Mutating a nanobody against a bacterial immunity protein

The surface covered by the nanobody ran from the target's N-terminal helix across a neighbouring loop and its flanking helices to a loop near the C-terminus, mixing hydrophobic and charged side chains. The target was an immunity protein from the Klebsiella/Raoultella group, possibly a single domain of it. All structures and outcomes here came from computation, and none from experiment.

Target sequence: MSDIELERFKTMLREESIDDLLTALAYKMPLHRLDPLIIRGRTEHITNSELIESFDRLYKAGILMTGENGQVVKGPKWVEPEFVKTEKYFPHPR

Starting nanobody (VHH) sequence: DVQLQASGGGSVQAGGSLRLSCVASQNLEFMFSVGWYRQVPGSQRERVALIDNDNPSYAGSVEGRFTISRDNAKNSIYLQMNNLKPEDSAVYYCRAEGFNTYWGQGTQVTVSS

In silico complex, binder last:
Amino acid sequence: MSDIELERFKTMLREESIDDLLTALAYKMPLHRLDPLIIRGRTEHITNSELIESFDRLYKAGILMTGENGQVVKGPKWVEPEFVKTEKYFPHPR
Amino acid sequence: DVQLQASGGGSVQAGGSLRLSCVASQNLEFMFSVGWYRQVPGSQRERVALIDNDNPSYAGSVEGRFTISRDNAKNSIYLQMNNLKPEDSAVYYCRAEGFNTYWGQGTQVTVSS
């Protein structure tokens, strides 16, 4: 990730809701790497319980689920967050 | 931009081993997927090994012989290749995918009988 991309990523981690961040990232990056990034990226102090509660909401809603290898995958009700759809921080992949 | 530089290729006798390295210029820890692909002239580039969301997987032809690993602190991706066969001869390319996709320039592996 370039320095410019990294600054956009930090802005995204700071400004988007925890639910939307997990929806966009948790199936792409394991939680043990993603949790520290979210916690360090926020200006307010957030607790591990806030992350766990967000994860629980997304699982109960069918947005995320556990795959065959125990990894997080997209659930049957997964919907792309608005900041991804609008390419707010990053261009759509080609 | 992120640059990927692959190295560690060379010539080896069948049954030998090689270790490929791929160094990212920055920020490997933010990549969602890293891997190795290979290509022989006249063929399409094929997947050899991938770490996707920390889950490694391999092409069937190399499973049990090759091991992919990643070291984010060193911005490096590795491919340990054991029990090499002539059919493993190819140019090997590393790949990293985050919000963008990056490819290395390749390193030649030649396995002789």

Residues were numbered sequentially along each chain, without an antibody numbering scheme. Every mutation was in the binder. Each candidate was built on and compared with the reference, the best design up to that point, which changed only when a candidate beat it.

With the starting design as the baseline, N53F+D54H sharply lowered predicted affinity. In CDR2, N53 had hydrogen-bonded to the backbone of target Y27 and M29, while D54 had rested on target P30 and formed a salt bridge with R33. The candidate could not be placed reliably. Phenylalanine has no side-chain hydrogen-bonding group and histidine has no negative charge, so either change could have been responsible.

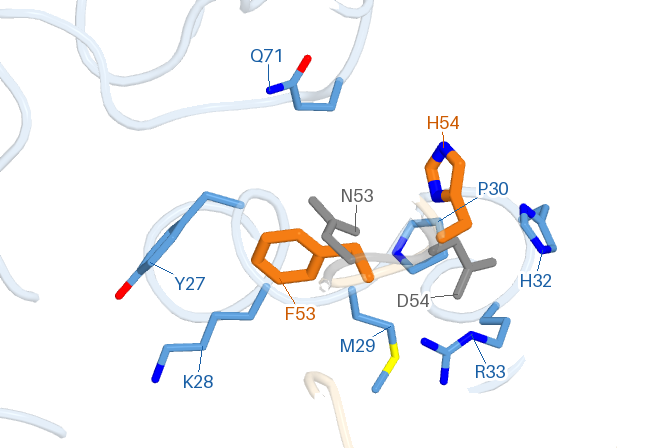
N53F+D54H laid onto the earlier pose near target Y27, M29, P30 and R33, with old side chains gray, new ones orange and target residues blue. Only one of the repeated predictions is pictured each time, with dashes for its possible hydrogen bonds; the description keeps to bonds found in a majority of the models.

What Q26E+N55K did, basically, was reduce predicted binding. Q26 in CDR1 had lain against target M1, and N55 in CDR2 had only grazed target N69. No dependable pose emerged. A glutamate near the acidic target D3 might have been unfavorable, but its effect could not be separated from the lysine's.

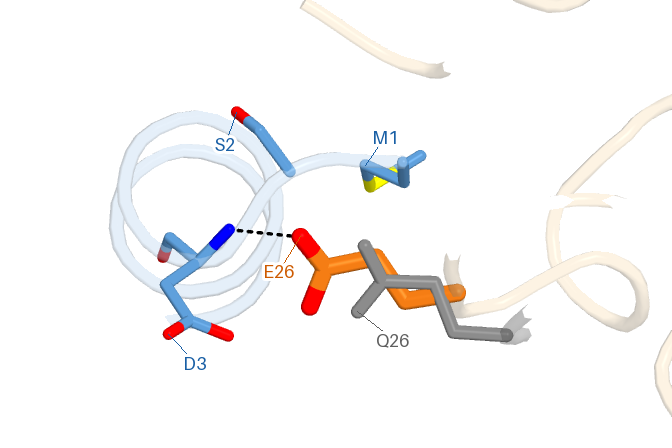
Q26E beside target M1, S2 and D3.

After E29Q+N53Q, the modelled interface was plausibly less stable. E29 in CDR1 had bonded to target R33 through its backbone, which glutamine could in principle also do, though without the charge. At 53, the extra methylene may have carried the amide past the target backbone that N53 had reached. The pose was too uncertain to check either idea.

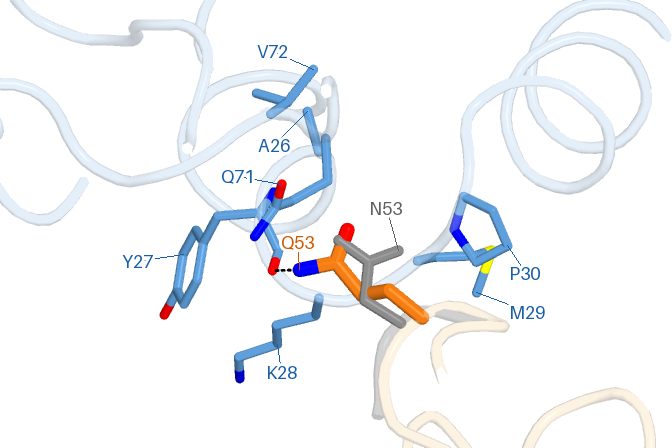
N53Q beside target Y27, K28 and M29.

D54S came next: predicted binding deteriorated versus the reference. Serine is short and neutral, unable to form the salt bridge with target R33 and offering less surface to P30. The binder's position became uncertain, and this lone mutation suggested that the aspartate's contacts helped hold it.

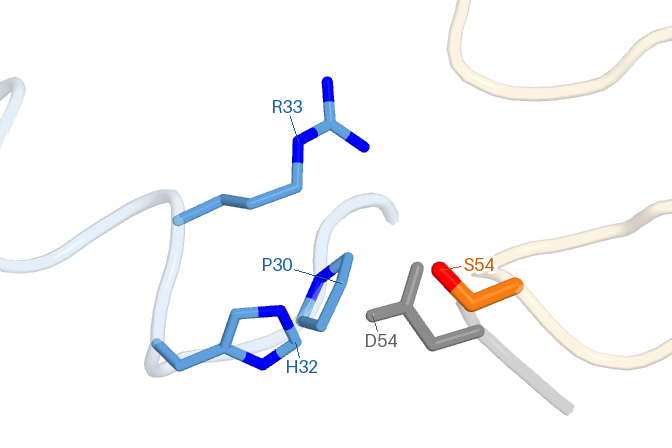
D54S beside target P30, H32 and R33.

E29R+N53W greatly weakened predicted affinity. It put a positive charge where binder E29 had approached target R33, and a bulky indole where N53 had fitted against target K28 and M29. Repulsion and crowding were both reasonable suspects, though there was no trustworthy complex to inspect.

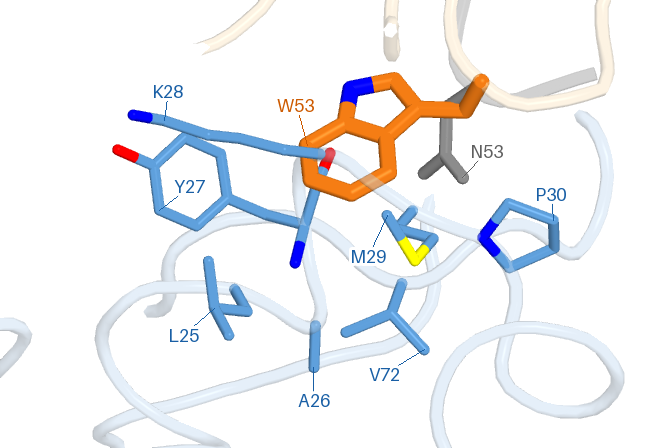
N53W laid onto the earlier pose near target Y27, K28 and M29.

Against the same baseline, N55E+Y102R lowered predicted affinity. N55 had little contact to lose, whereas Y102 in CDR3 had hydrogen-bonded to target E5. Arginine could in principle pair with that glutamate, but the model gave no convincing arrangement, so opposite charges alone did not secure a gain.

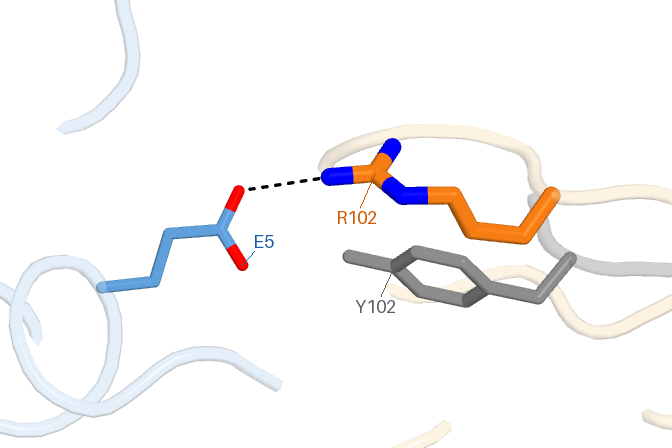
Y102R beside target E5.

The effect of F99W+Y102R was to reduce predicted binding. F99 in CDR3 had nestled among target M1, F9 and F90, a hydrophobic site that might have been too tight for tryptophan. The pose was unresolved, however, and Y102R, which replaced the tyrosine bonded to target E5, could have been the cause here and in the previous candidate.

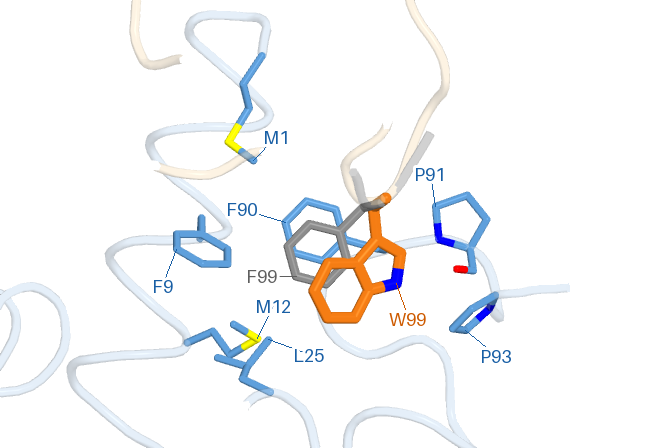
F99W among target M1, F9, M12 and F90.

With D54L, the modelled interface was plausibly less stable. Leucine resembles aspartate in shape but cannot pair with target R33, and the candidate found no well-defined placement. Hydrophobic bulk of this size apparently did not make up for the lost carboxylate.

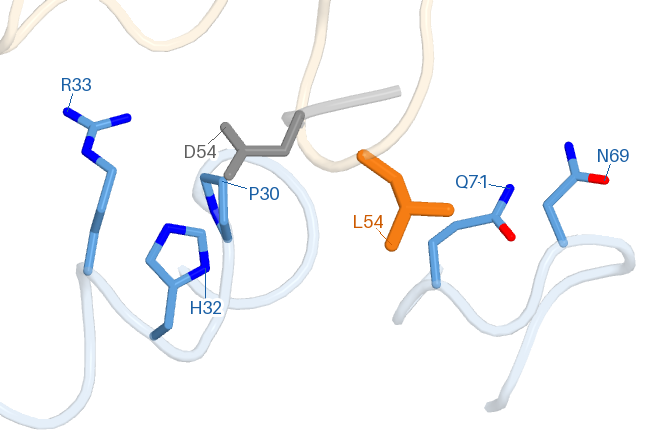
D54L near target P30, R33 and Q71.

Then came N27V: predicted binding improved over the reference. N27 in CDR1 had touched target M1 and hydrogen-bonded to its backbone, while V27 packed against L6 on the N-terminal helix. Binder E29 gained contact with target L37 and a salt bridge to R40, and the backbone of binder M31 bonded to target R33, although binder F99 left M1. Trading a bond to a probably mobile chain end for hydrophobic contact on a helix seemed to seat CDR1 better. This candidate became the reference.

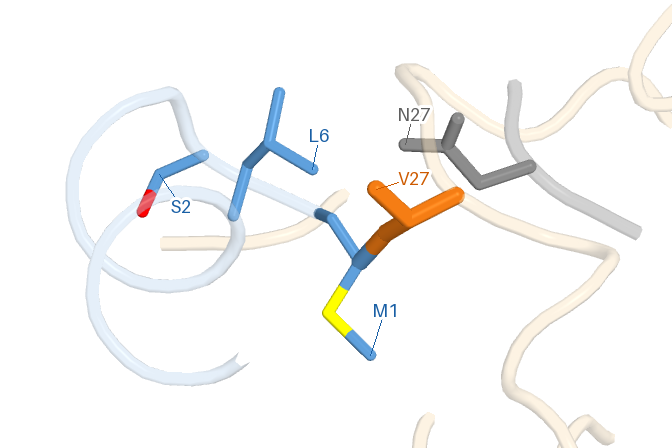
N27V beside target M1, S2 and L6.

F32L+Y102E strongly weakened predicted affinity. F32 in CDR1 had covered target L25, K28 and M29, which the smaller leucine might fill less well. At 102, a hydrogen-bond donor to target E5 gave way to a like charge. No credible pose remained to show which mattered more.

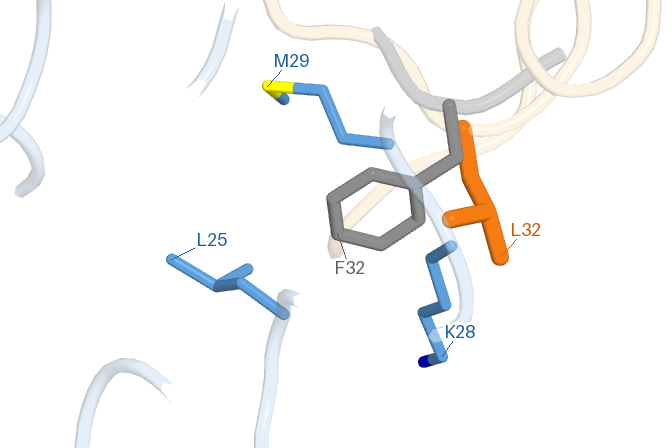
F32L laid onto the earlier pose near target L25, K28 and M29.

Relative to the N27V reference, Q26N+F30I raised predicted affinity. Q26 by then hydrogen-bonded to target D3, and N26 kept that bond with a shorter side chain. Binder F30 had packed against target L6, F9 and L37, whereas I30 met E5, L6 and F9, all on the N-terminal helix. The branched side chain may have fitted that helix more neatly, but neither mutation was tested alone. Both were carried forward.

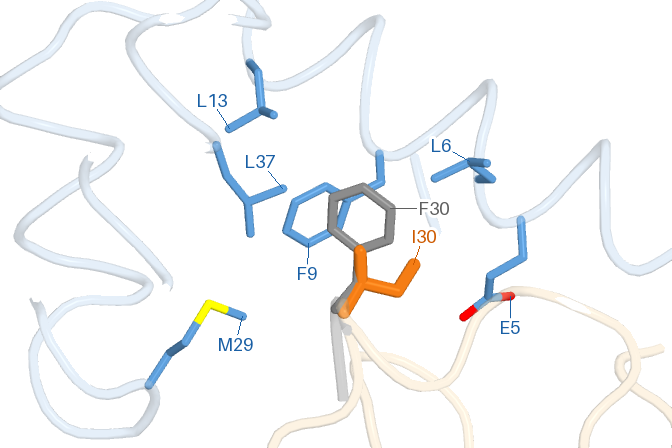
F30I among target E5, L6, F9 and L37.

What N26T+Y102H did was boost predicted binding. T26 preserved the hydrogen bond to target D3, and H102 preserved the one to E5 while giving up the tyrosine's packing there. Binder E29 also came to rest against target R33. Compact donors apparently suited these acidic residues, though such modest contact changes explained the gain only in part and did not divide the credit. The pair entered the reference.

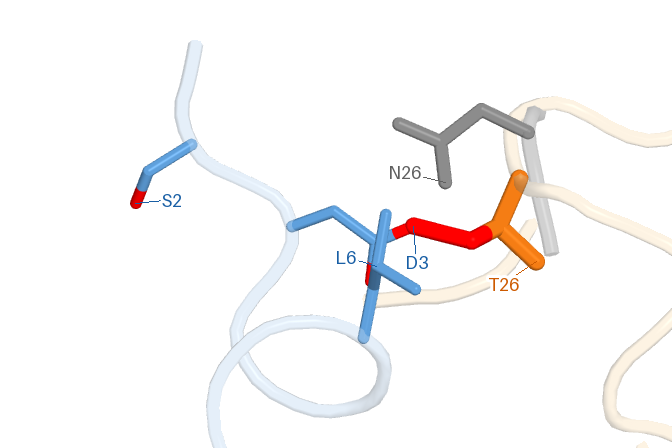
N26T beside target S2, D3 and L6.

Following E29V+I30M, the modelled interface was plausibly far less stable. Binder E29 had lain along target R33 and L37 and paired with R40, a reach and charge that valine lacks. Methionine replaced the compact I30 against target L6 and F9 with a more flexible chain. The binding geometry could no longer be assigned with confidence.

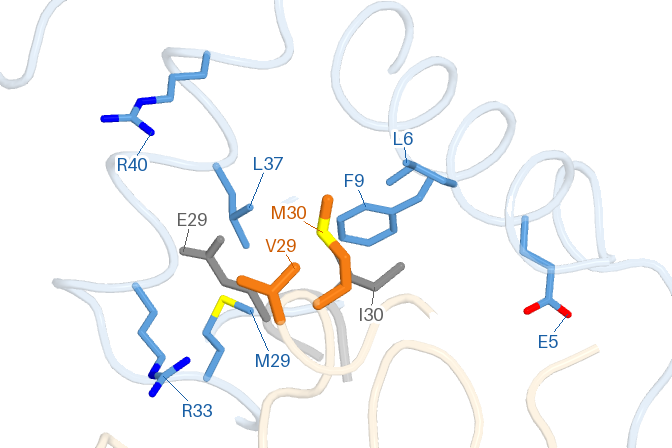
E29V+I30M near target L6, F9, R33, L37 and R40.

For D54W+N100M, predicted binding held about steady. W54 gave up the salt bridge but spread over target M29, P30 and R33. In CDR3, M100 packed against target E5 and F90, which N100 had only brushed, and binder F32 reached target F9. Meanwhile, binder E29 and M31 lost their backbone bonds to target R33, and E29 its packing there. New packing seemed to offset lost polar contacts, so the salt bridge was dispensable in this combination. The reference stayed unchanged.

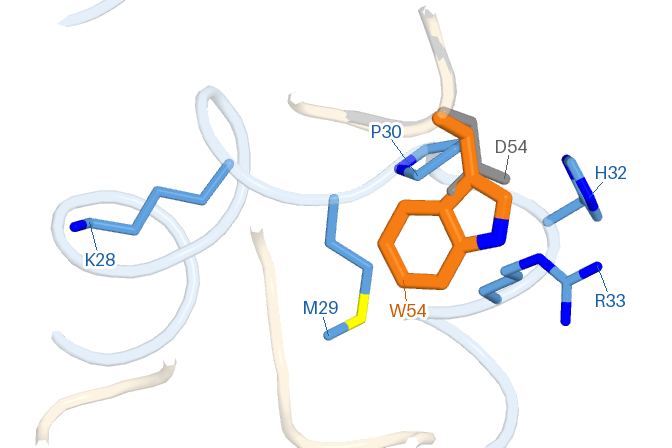
D54W beside target M29, P30 and R33.

E29I+I30F severely weakened predicted affinity, and its pose was indeterminate. Isoleucine removed the charge facing target R40, while phenylalanine replaced the isoleucine against target L6 and F9. Since earlier references had accommodated F30, suspicion fell mainly on the loss of binder E29, although no candidate isolated it.

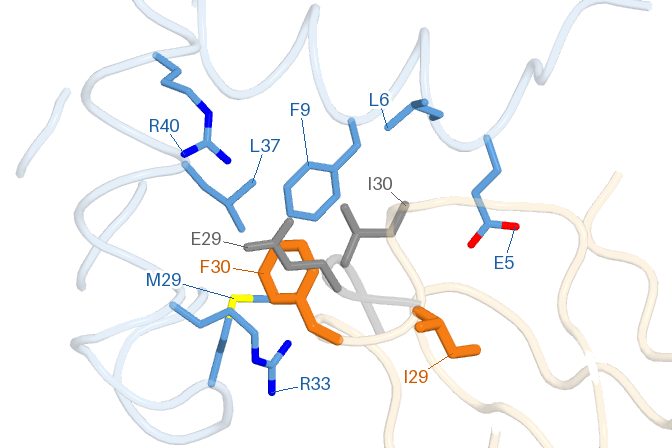
E29I+I30F laid onto the earlier pose near target L6, F9, R33 and R40.

Compared with the reference, T26I+F99L lowered predicted affinity. I26 touched target S2 but could not hydrogen-bond to D3. F99 had sat among target F9, M12, L25 and F90, whereas L99 lay against E5, R8 and F9. The backbones of binder L99 and N100 bonded to target E5, and N100 met P91, but binder V2 lost its packing with E5, as did binder E29 with R33 and L37. The new contacts apparently did not repay the lost polar bond and hydrophobic packing.

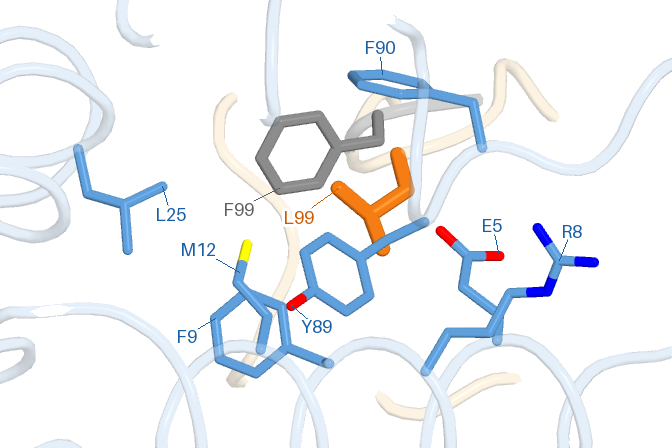
F99L among target E5, R8, F9, M12, L25 and F90.

The net effect of M31Y+D54L was to reduce predicted binding. Y31 in CDR1 kept the backbone bond to target R33 and added a hydrogen bond to E5, as did binder N100. L54, however, touched target Q71 in place of P30 and R33. Binder N53 lost its bond to the target M29 backbone, and binder E29 its packing on R33. D54L had already been unfavorable alone, so it was the likelier cause, and the value of Y31 remained open.

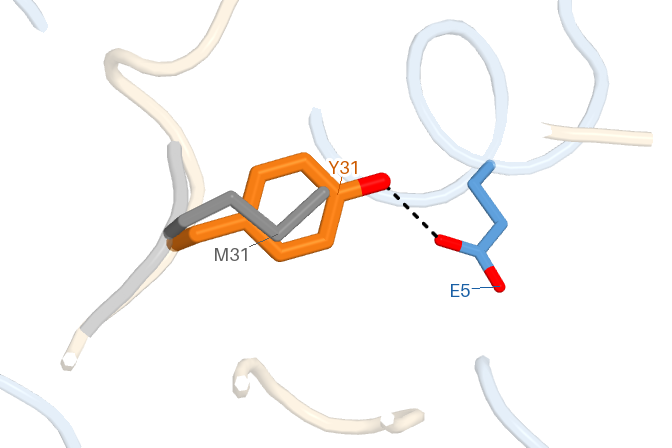
M31Y beside target E5.

After L28F, the modelled interface was plausibly less stable. Both leucine and phenylalanine at this CDR1 position made only glancing contact with target R33, and the neighbouring binder E29 lost its packing against that arginine. Direct contacts did not explain the result, though the larger ring may have disturbed the loop.

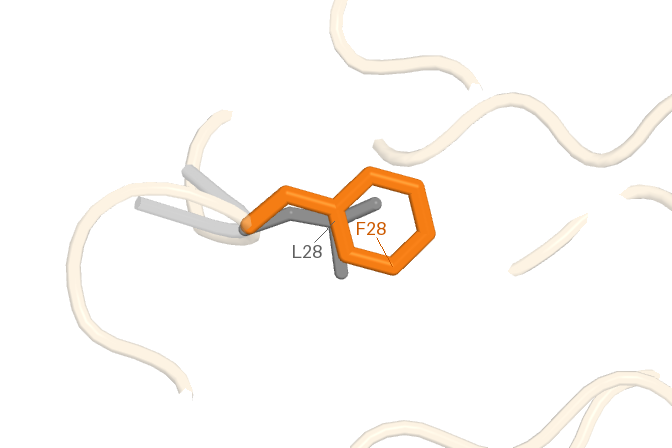
L28F, with no target residue close enough to be drawn.

The best design overall was the one reached with N26T+Y102H, carrying Q26T+N27V+F30I+Y102H relative to the start. Its predicted binding was far better than the starting nanobody's, with moderate confidence in the modelled interface.

Final sequence: DVQLQASGGGSVQAGGSLRLSCVASTVLEIMFSVGWYRQVPGSQRERVALIDNDNPSYAGSVEGRFTISRDNAKNSIYLQMNNLKPEDSAVYYCRAEGFNTHWGQGTQVTVSS

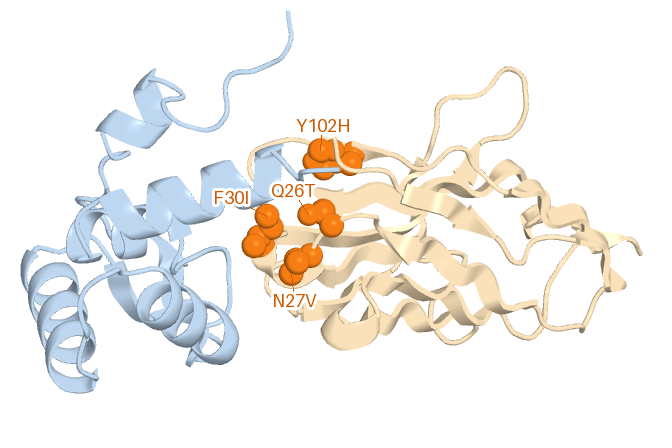
The final complex, with the target pale blue, the binder pale orange and side chains that differ from the start shown as orange spheres.

Taken together, the predictions favored compact hydrophobic side chains at binder 27 and 30 against target L6 and F9, with the clearest evidence for V27. They favored small hydrogen-bond donors at binder 26 and 102, facing target D3 and E5. Phenylalanines remained at binder 32, over target L25, K28 and M29, and at binder 99, among target F9, M12, L25 and F90. Binder N53 supplied a short amide for the backbone of the target loop. Acidic residues at binder 29 and 54 met target R40 and R33 respectively, while the CDR1 backbone also held R33.

The predictions disfavored serine or leucine at binder 54 and phenylalanine at 28, each tested alone. On the weaker evidence of paired mutations, they also argued against removing the charge at 29, enlarging 53, replacing F32 or F99, and placing arginine or glutamate at 102. Extra hydrophobic bulk at 54 and 100 together only broke even, so the favored binder combined close-fitting packing on the N-terminal helix with intact polar contacts around the target's arginines.